The surface this nanobody covers is a patch of short strands and loops on a YopX domain-containing protein from Bacillus, where hydrophobic side chains sit among polar and charged ones. All structures and binding effects described here are predicted by computation, not measured in a laboratory.

Target sequence: MIKFNYFDEESNRMVSWSELCSNENFEIRAFEDGLFLFDMSRRDECGYEYEMKGTFYLFSGKKDMHNREIYDGHLMHVKGHSVPFIVTLQEGSFMLEAKDNTLSMALSPYQSDEIEIAGDIYQLV

Starting nanobody: DVQLQESGGGLVQAGGSLRLSCAASGSISDFLNKGWWRQAPGKEREFVARIVYRDRIFLADSVKGRFTISIDSAENTLALQMNRLKPEDTAVYYCFASDEGTYWGQGTQVTVSS

Structure prediction before any mutation:
Amino acid sequence: MIKFNYFDEESNRMVSWSELCSNENFEIRAFEDGLFLFDMSRRDECGYEYEMKGTFYLFSGKKDMHNREIYDGHLMHVKGHSVPFIVTLQEGSFMLEAKDNTLSMALSPYQSDEIEIAGDIYQLV
Amino acid sequence: DVQLQESGGGLVQAGGSLRLSCAASGSISDFLNKGWWRQAPGKEREFVARIVYRDRIFLADSVKGRFTISIDSAENTLALQMNRLKPEDTAVYYCFASDEGTYWGQGTQVTVSS
């Protein structure tokens, strides 16, 4: 299943897939160079449709021990490891990269009861 | 516990430049979020700039085009280059770094005279 979250730079907020789908003002457009998110309730300073600034984070297809969906950019606690890991998408594969750069592992072998979402890379003050 | 120490503040005339530095007791690059907030007298703290994860940079609109945030890996410092300073930039500037918790420096005074 292809779905994603969107980090909105202006509001400094992660917009869930559910909100992207349910907000009638959000429109995702595909161009040759990628996907872009527009807010159809707004116009830019030139009067054009408002292109939001942000980043899409792909769903990994996996869930954590609380049945929460794991996305690219999530911070994870992994059983057997004291250091947290970051979910990254590298050359078509979801990886767990230790925050201290000591280890990189594939996400796919882990069972849900071995991994827990602890936040994301945008954890704020 | 992580300790953060700002330096580089001072008095400067409008249009001038300052470079703030933030030294960390641990590796500054290892924090998911690191950056700067500022507080002018009698006002609430205001976001200035941050680096998220490896190299994602966010700047407040009021400082875009004038301020640059960077990490000096060799010195293990977070830097804020402030150009074309205005009296409105007068504030105490605080370095922060965060993961699951947030650490703040003690602040450095920047004063911009007209």
């Amino acid at each position: 299943m292809i779905k994603f979250n969107y980090f909105d730079e202006e509001s400094n907020r992660m917009v869930s897939w559910s909100e992207l789908c349910s907000n009638e003002n959000f429109e995702i457009r595909a161009f040759e160079d990628g996907l872009f998110l527009f807010d159809m309730s707004r116009r830019d300073e030139c009067g054009y449709e408002y292109e939001m600034k942000g980043t899409f984070y792909l769903f990994s297809g996996k869930k954590d021990m609380h049945n929460r969906e794991i996305y690219d950019g999530h911070l994870m606690h992994v059983k057997g490891h004291s250091v947290p890991f970051i979910v990254t998408l590298q050359e078509g594969s979801f990886m767990l990269e230790a925050k201290d750069n000591t280890l990189s592992m594939a996400l796919s072998p882990y069972q849900s009861d071995e991994i827990e979402i602890a936040g994301d890379i945008y954890q704020l003050v | 516990d992580v300790q953060l120490q700002e330096s580089g503040g001072g008095l400067v005339q409008a249009g001038g430049s300052l470079r703030l530095s933030c030294a960390a007791s641990g590796s500054i690059s290892d924090f998911l979020n690191k950056g700067w907030w500022r507080q002018a007298p009698g006002k609430e703290r205001e976001f200035v700039a941050r680096i998220v994860y490896r190299d994602r940079i966010f700047l407040a609109d009021s400082v875009k085009g004038r301020f640059t945030i960077s990490i000096d890996s060799a010195e293990n410092t977070l830097a804020l280059q402030m150009n074309r300073l205005k009296p409105e930039d007068t504030a105490v500037y605080y370095c922060f770094a965060s993961d699951e918790g947030t650490y703040w420096g003690q602040g450095t005074q920047v004063t911009v005279s007209s």

Numbering runs sequentially along each chain rather than following an antibody scheme. Each trial mutates the best binder so far, called the parent. The starting design has no reliably predicted pose.

## Trial 1: Positions 56 and 58

Problem: What do Arg56→Leu and Phe58→Arg do in the binder's CDR2 loop?

Solution: The pair is predicted to be advantageous and becomes the parent. A defined pose appears, with Arg58 hydrogen bonding to target Thr55, which a phenylalanine side chain cannot do. Leu56 only grazes target Tyr57. Neither mutation can be credited separately.

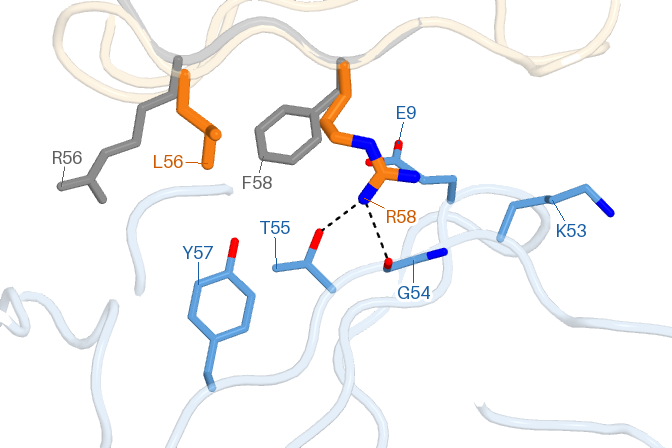
Phe58→Arg and Arg56→Leu near target Thr55 and Tyr57, with the old binder laid onto the new pose (old side chains gray, new orange, target residues blue). Dashes in these pictures mark polar contacts in a single prediction; the text counts only contacts that most of the models share.

## Trial 2: Positions 32 and 50

Problem: How do Leu32→Met in CDR1 and Arg50→Met in CDR2 fare?

Solution: They come out far behind in the prediction, with no reliable pose. In the parent, Leu32 nestles against target Ile86, Lys99 and Ile121. Arg50 lies against target Phe7, Glu9 and Tyr122, forming a salt bridge with Glu9 and a hydrogen bond to Asn12. Methionine offers neither arginine's charge nor leucine's branching.

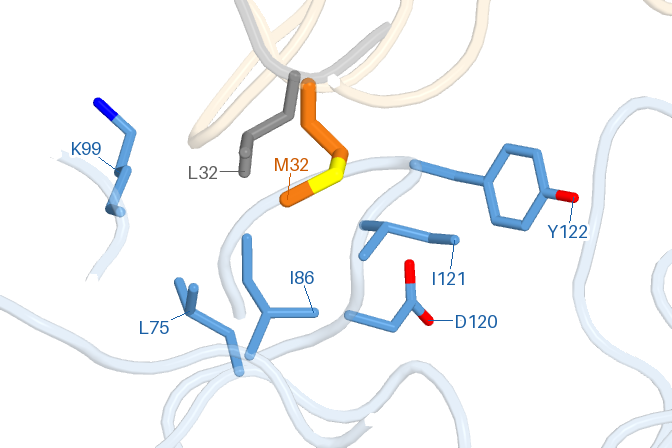
Leu32→Met on the parent's pose, near target Ile86, Lys99 and Ile121.

## Trial 3: Positions 52 and 54

Problem: What follows from Val52→Trp and Arg54→Val in CDR2?

Solution: The combination is predicted to be severely damaging, and the pose becomes uncertain. Val52 rests against target Ile121 and Tyr122, where tryptophan may not fit. Arg54 only brushes target Asn101, though its replacement could also contribute.

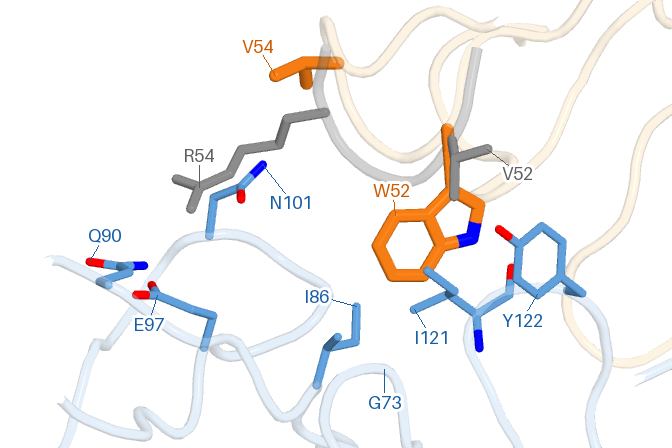
Val52→Trp and Arg54→Val on the parent's pose, near target Asn101, Ile121 and Tyr122.

## Trial 4: Position 53

Problem: What does Tyr53→Leu do in CDR2?

Solution: It comes out behind in the prediction, without a dependable pose. The tyrosine covers target Ile86 and Thr88. Leucine is hydrophobic too, but probably lacks the ring's reach and flat shape.

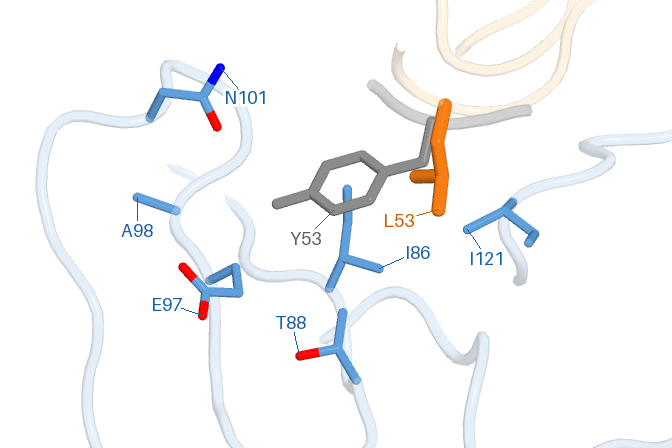
Tyr53→Leu near target Ile86 and Thr88.

## Trial 5: Positions 32 and 50

Problem: How does the binder take Leu32→Tyr with Arg50→His?

Solution: Heavy damage is predicted, and no clear pose remains. Tyrosine may crowd leucine's site beside target Ile86 and Ile121. Histidine, short and mostly neutral, is unlikely to reproduce the salt bridge to target Glu9.

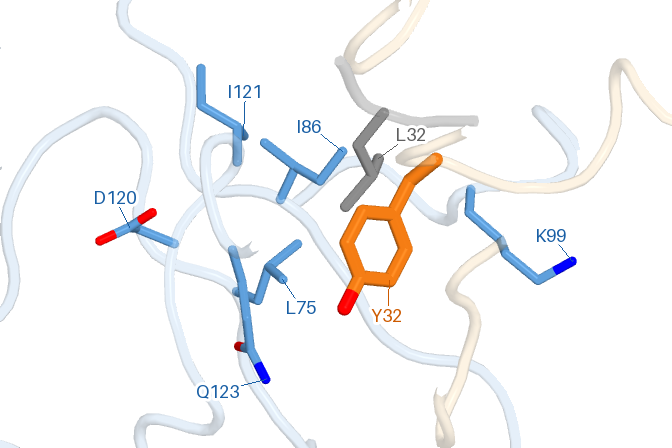
Leu32→Tyr near target Ile86, Lys99 and Ile121.

## Trial 6: Position 32

Problem: What is the effect of Leu32→Phe alone?

Solution: This mutation falls far behind in the prediction and unsettles the pose. Phenylalanine keeps the site hydrophobic, so the space among target Ile86, Lys99 and Ile121 appears to select for shape too.

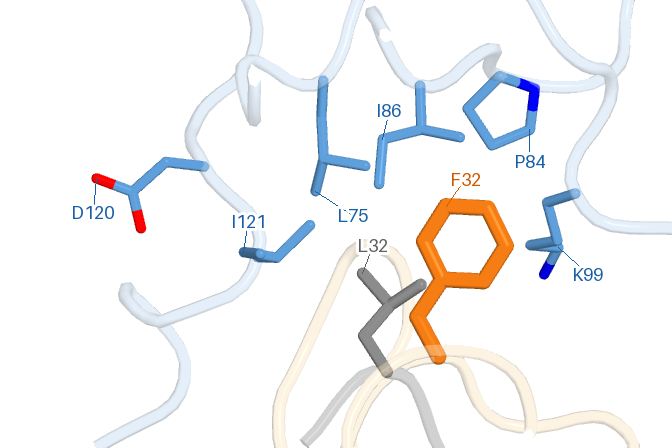
Leu32→Phe near target Ile86, Lys99 and Ile121.

## Trial 7: Positions 32 and 33

Problem: What happens with Leu32→Gln and Asn33→Leu in CDR1?

Solution: Together they are predicted to be highly damaging, leaving no trustworthy pose. Glutamine brings a polar amide to the target's isoleucines, while leucine removes the amide of Asn33, which lies against target Tyr122. Either could be responsible.

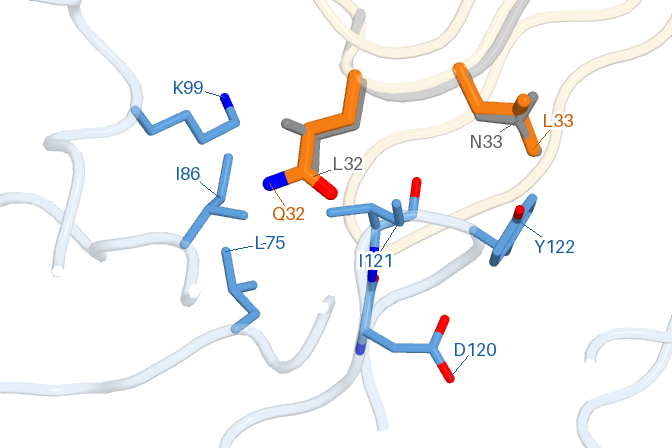
Leu32→Gln and Asn33→Leu on the parent's pose, near target Ile86, Ile121 and Tyr122.

## Trial 8: Position 102

Problem: What does Thr102→Ala do in CDR3?

Solution: It comes out ahead in the prediction and is carried forward. Threonine has no stable target contact, and alanine merely skims target Val125. Nearby, however, binder Ser98 gains a hydrogen bond to the backbone of target Gln123, and the backbone of binder Asp99 bonds to that same residue. The smaller side chain may let CDR3 settle closer, although Arg50 loses its packing with target Tyr122, and binder Asp61 its packing with target Lys53.

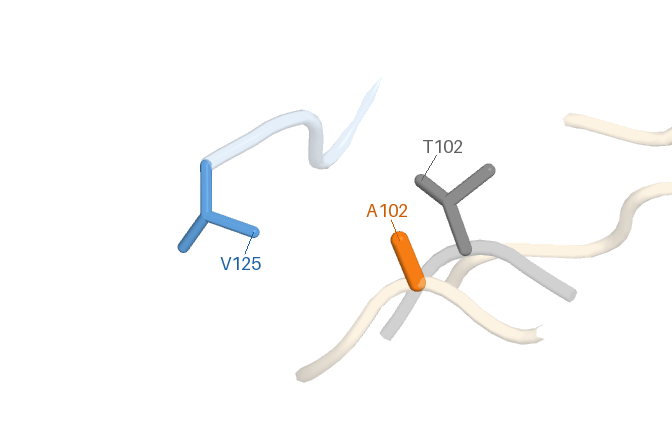
Thr102→Ala near target Val125.

## Trial 9: Positions 56 and 57

Problem: How do Leu56→Arg and Ile57→Thr fare in CDR2?

Solution: The pair is predicted to be strongly advantageous and becomes the parent. Local contacts do not explain this: the restored Arg56 only brushes target Tyr57, Thr88 and Ile121, and position 57 has no steady contact before or after.

In CDR3, Glu100 and Gly101 gain backbone-to-backbone hydrogen bonds with target Gln123. These may outweigh the loss of Ser98's hydrogen bond, Leu32's contact with target Leu75 and Asp61's salt bridge with target Lys53.

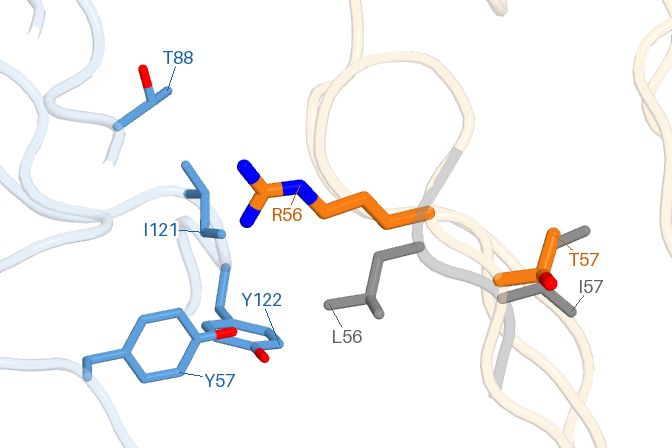
Leu56→Arg and Ile57→Thr near target Tyr57, Thr88 and Ile121.

## Trial 10: Positions 50 and 102

Problem: What comes of Arg50→Gly with Ala102→Glu?

Solution: The prediction puts them far behind, with no settled pose. Glycine removes the side chain serving target Phe7, Glu9 and Asn12. Glutamate adds bulk and charge where alanine lightly touches target Leu124, so the cost may be shared.

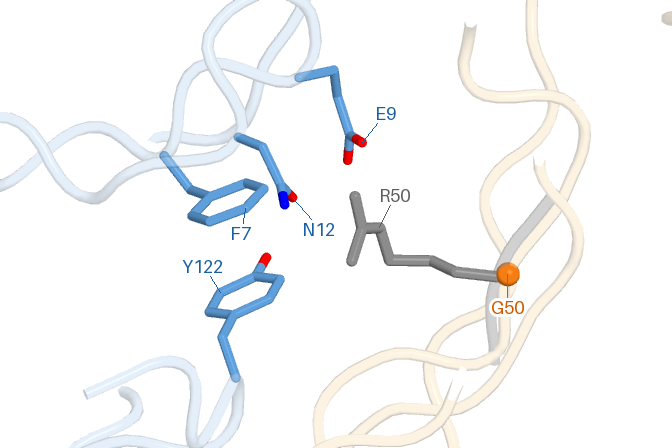
Arg50→Gly on the parent's pose, near target Phe7, Glu9 and Asn12.

## Trial 11: Position 32

Problem: How does Leu32→Glu affect the binder?

Solution: It is predicted to be severely damaging, and the pose is no longer reliable. Leu32 in this parent contacts target Ile86, Lys99, Ile121 and Gln123. Burying a carboxylate beside two isoleucines probably costs more than the nearby lysine can repay.

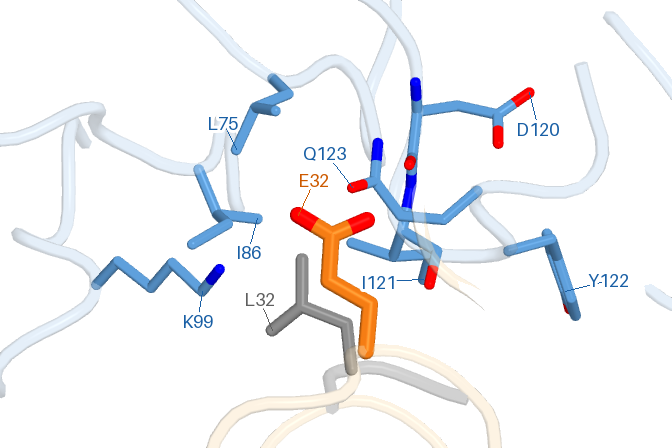
Leu32→Glu on the parent's pose, near target Ile86, Lys99, Ile121 and Gln123.

## Trial 12: Positions 32 and 101

Problem: What do Leu32→Asn and, in CDR3, Gly101→Asn do together?

Solution: They finish far behind in the prediction, lacking a clear pose. Asparagine is close to leucine in size but polar, a likely mismatch for the target's isoleucines. The other mutation may disturb Gly101's backbone bond with target Gln123.

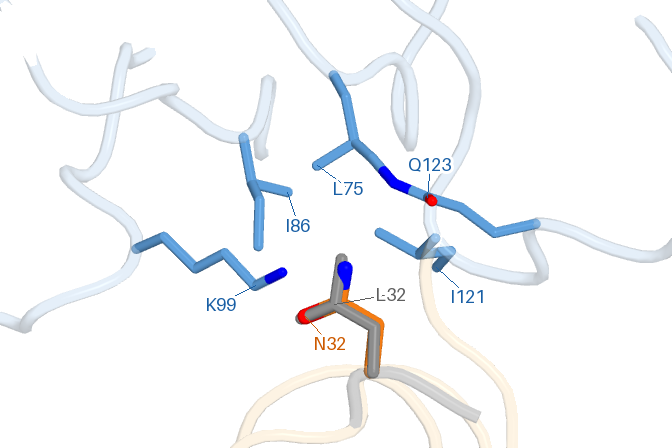
Leu32→Asn near target Ile86, Lys99, Ile121 and Gln123.

## Trial 13: Position 101

Problem: What does Gly101→Leu do alone?

Solution: The predicted effect is strongly damaging. Leucine finds no stable contact, and positions 100 and 101 both lose their backbone pairing with target Gln123. Binder Asp99 gains a salt bridge to target Lys99 and a backbone hydrogen bond to Gln123, apparently too little to compensate.

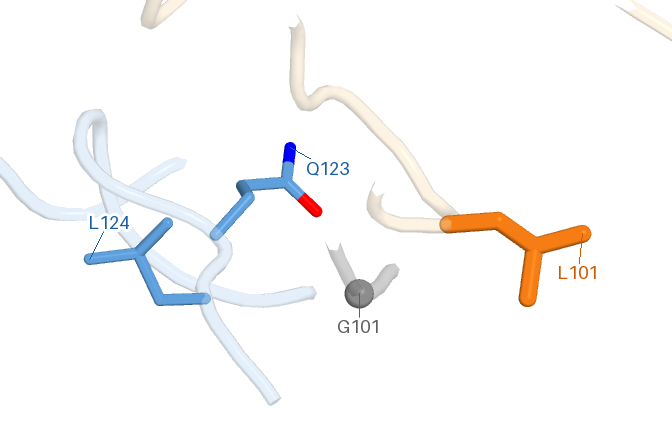
Gly101→Leu near target Gln123 and Leu124.

## Trial 14: Position 101

Problem: How does Gly101→Glu compare with the parent?

Solution: It comes out far behind in the prediction. The same backbone bonds to target Gln123 vanish, while binder Asp61 packs against target Lys53 and binder Asp99 pairs with target Lys99. Since charged and hydrophobic replacements behave alike, the loop probably needs glycine's small size or backbone freedom.

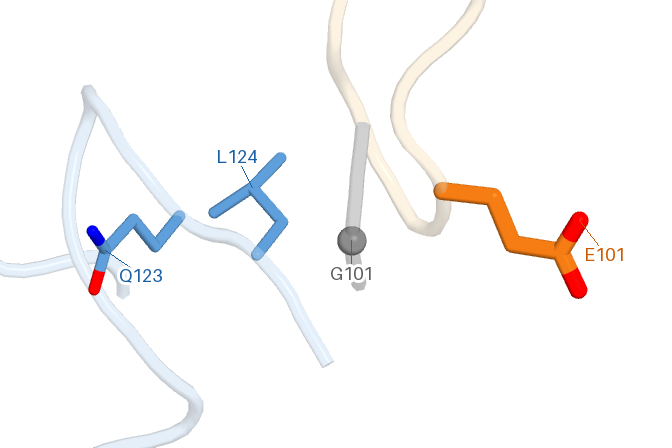
Gly101→Glu near target Gln123 and Leu124.

## Trial 15: Positions 53 and 99

Problem: What is the result of Tyr53→Trp in CDR2 with Asp99→Tyr in CDR3?

Solution: The pair is predicted to be damaging. Tryptophan keeps contact with target Ile86 and Thr88 but trades Ile121 for Glu97, perhaps a poorer partner for a large ring. Position 99 grazes target Gln123 either way, though its effect cannot be separated.

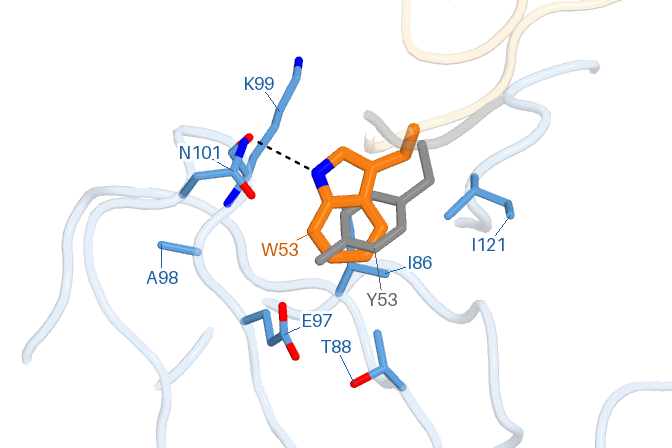
Tyr53→Trp near target Ile86, Thr88, Glu97 and Ile121.

## Trial 16: Positions 50 and 101

Problem: What happens when Arg50→His joins Gly101→Leu?

Solution: The variant lands far behind in the prediction, with no dependable pose. Gly101→Leu is costly alone but retains a pose, suggesting that losing arginine's bonds to target Glu9 and Asn12 does further harm.

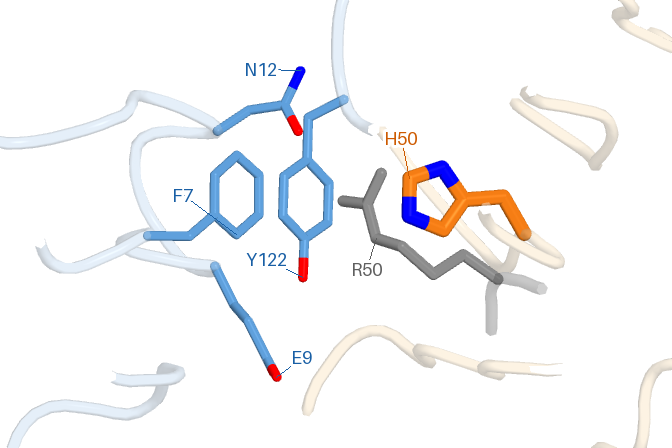
Arg50→His near target Phe7, Glu9 and Asn12.

## Trial 17: Positions 50 and 98

Problem: How do Arg50→Leu and, in CDR3, Ser98→Pro fare?

Solution: They are predicted to be very damaging, and the pose becomes uncertain. Leucine might cover target Phe7 but cannot bond to Glu9 or Asn12. Proline could also distort the loop where Ser98 rests against target Gln123.

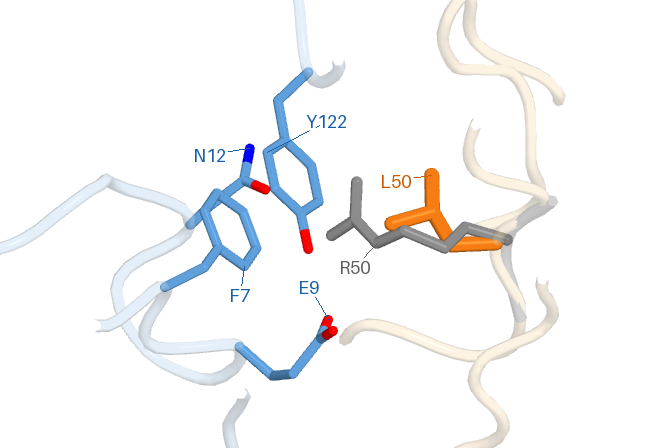
Arg50→Leu on the parent's pose, near target Phe7, Glu9 and Asn12.

## Trial 18: Positions 100 and 101

Problem: What do Glu100→Tyr and Gly101→Ser do in CDR3?

Solution: They come out far behind in the prediction. Tyr100 reaches target Leu75, and binder Asp61 and Asp99 form salt bridges with target Lys53 and Lys99, respectively. Yet both backbone bonds to target Gln123 disappear. Even serine may be too much at 101, though the tyrosine could share the blame.

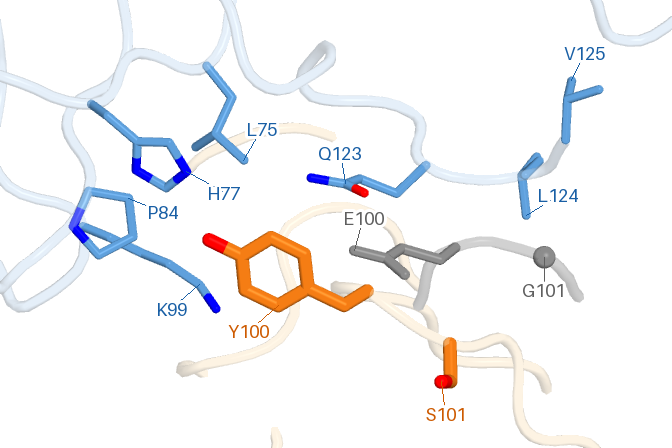
Glu100→Tyr and Gly101→Ser near target Leu75, Gln123 and Leu124.

## What the target wants

The best design is the one from trial 9, carrying Ile57→Thr, Phe58→Arg and Thr102→Ala. It comes out far ahead of the start in the prediction, with a confidently modelled interface.

Final nanobody: DVQLQESGGGLVQAGGSLRLSCAASGSISDFLNKGWWRQAPGKEREFVARIVYRDRTRLADSVKGRFTISIDSAENTLALQMNRLKPEDTAVYYCFASDEGAYWGQGTQVTVSS

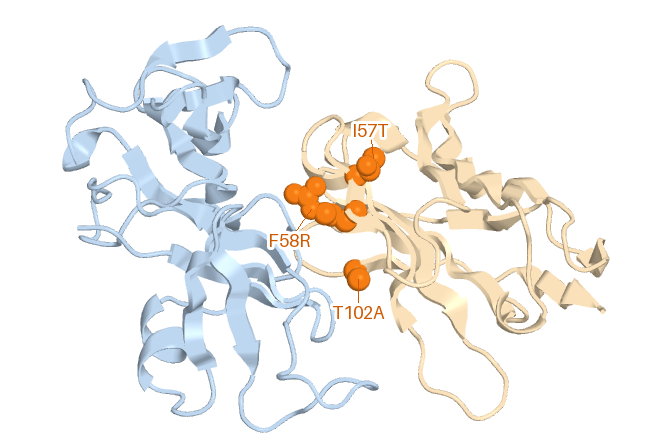
The final complex, with the target pale blue, the binder pale orange and side chains that differ from the start as orange spheres.

The predictions favor a closely fitted hydrophobic cover for target Ile86 and Ile121: leucine at binder position 32, tyrosine at 53 and, on less direct evidence, compact valine at 52. Asn33 adds a hydrogen bond to the backbone of target Tyr122.

Around this patch, they favor long, positive side chains. Arg50 engages target Glu9 and Asn12, which binder framework residues Phe47 and Trp37 also contact. Every variant replacing it loses its pose, though each carries a second mutation. Arg54 bonds to target Glu97 and Asn101, and Arg58 to target Thr55.

In CDR3, the predictions favor glycine at 101 and a small alanine at 102, with the backbone of residues 100 and 101 paired to target Gln123. They argue against aromatic or polar residues at 32, leucine at 53 and added side chains at 101, even when new salt bridges appear elsewhere.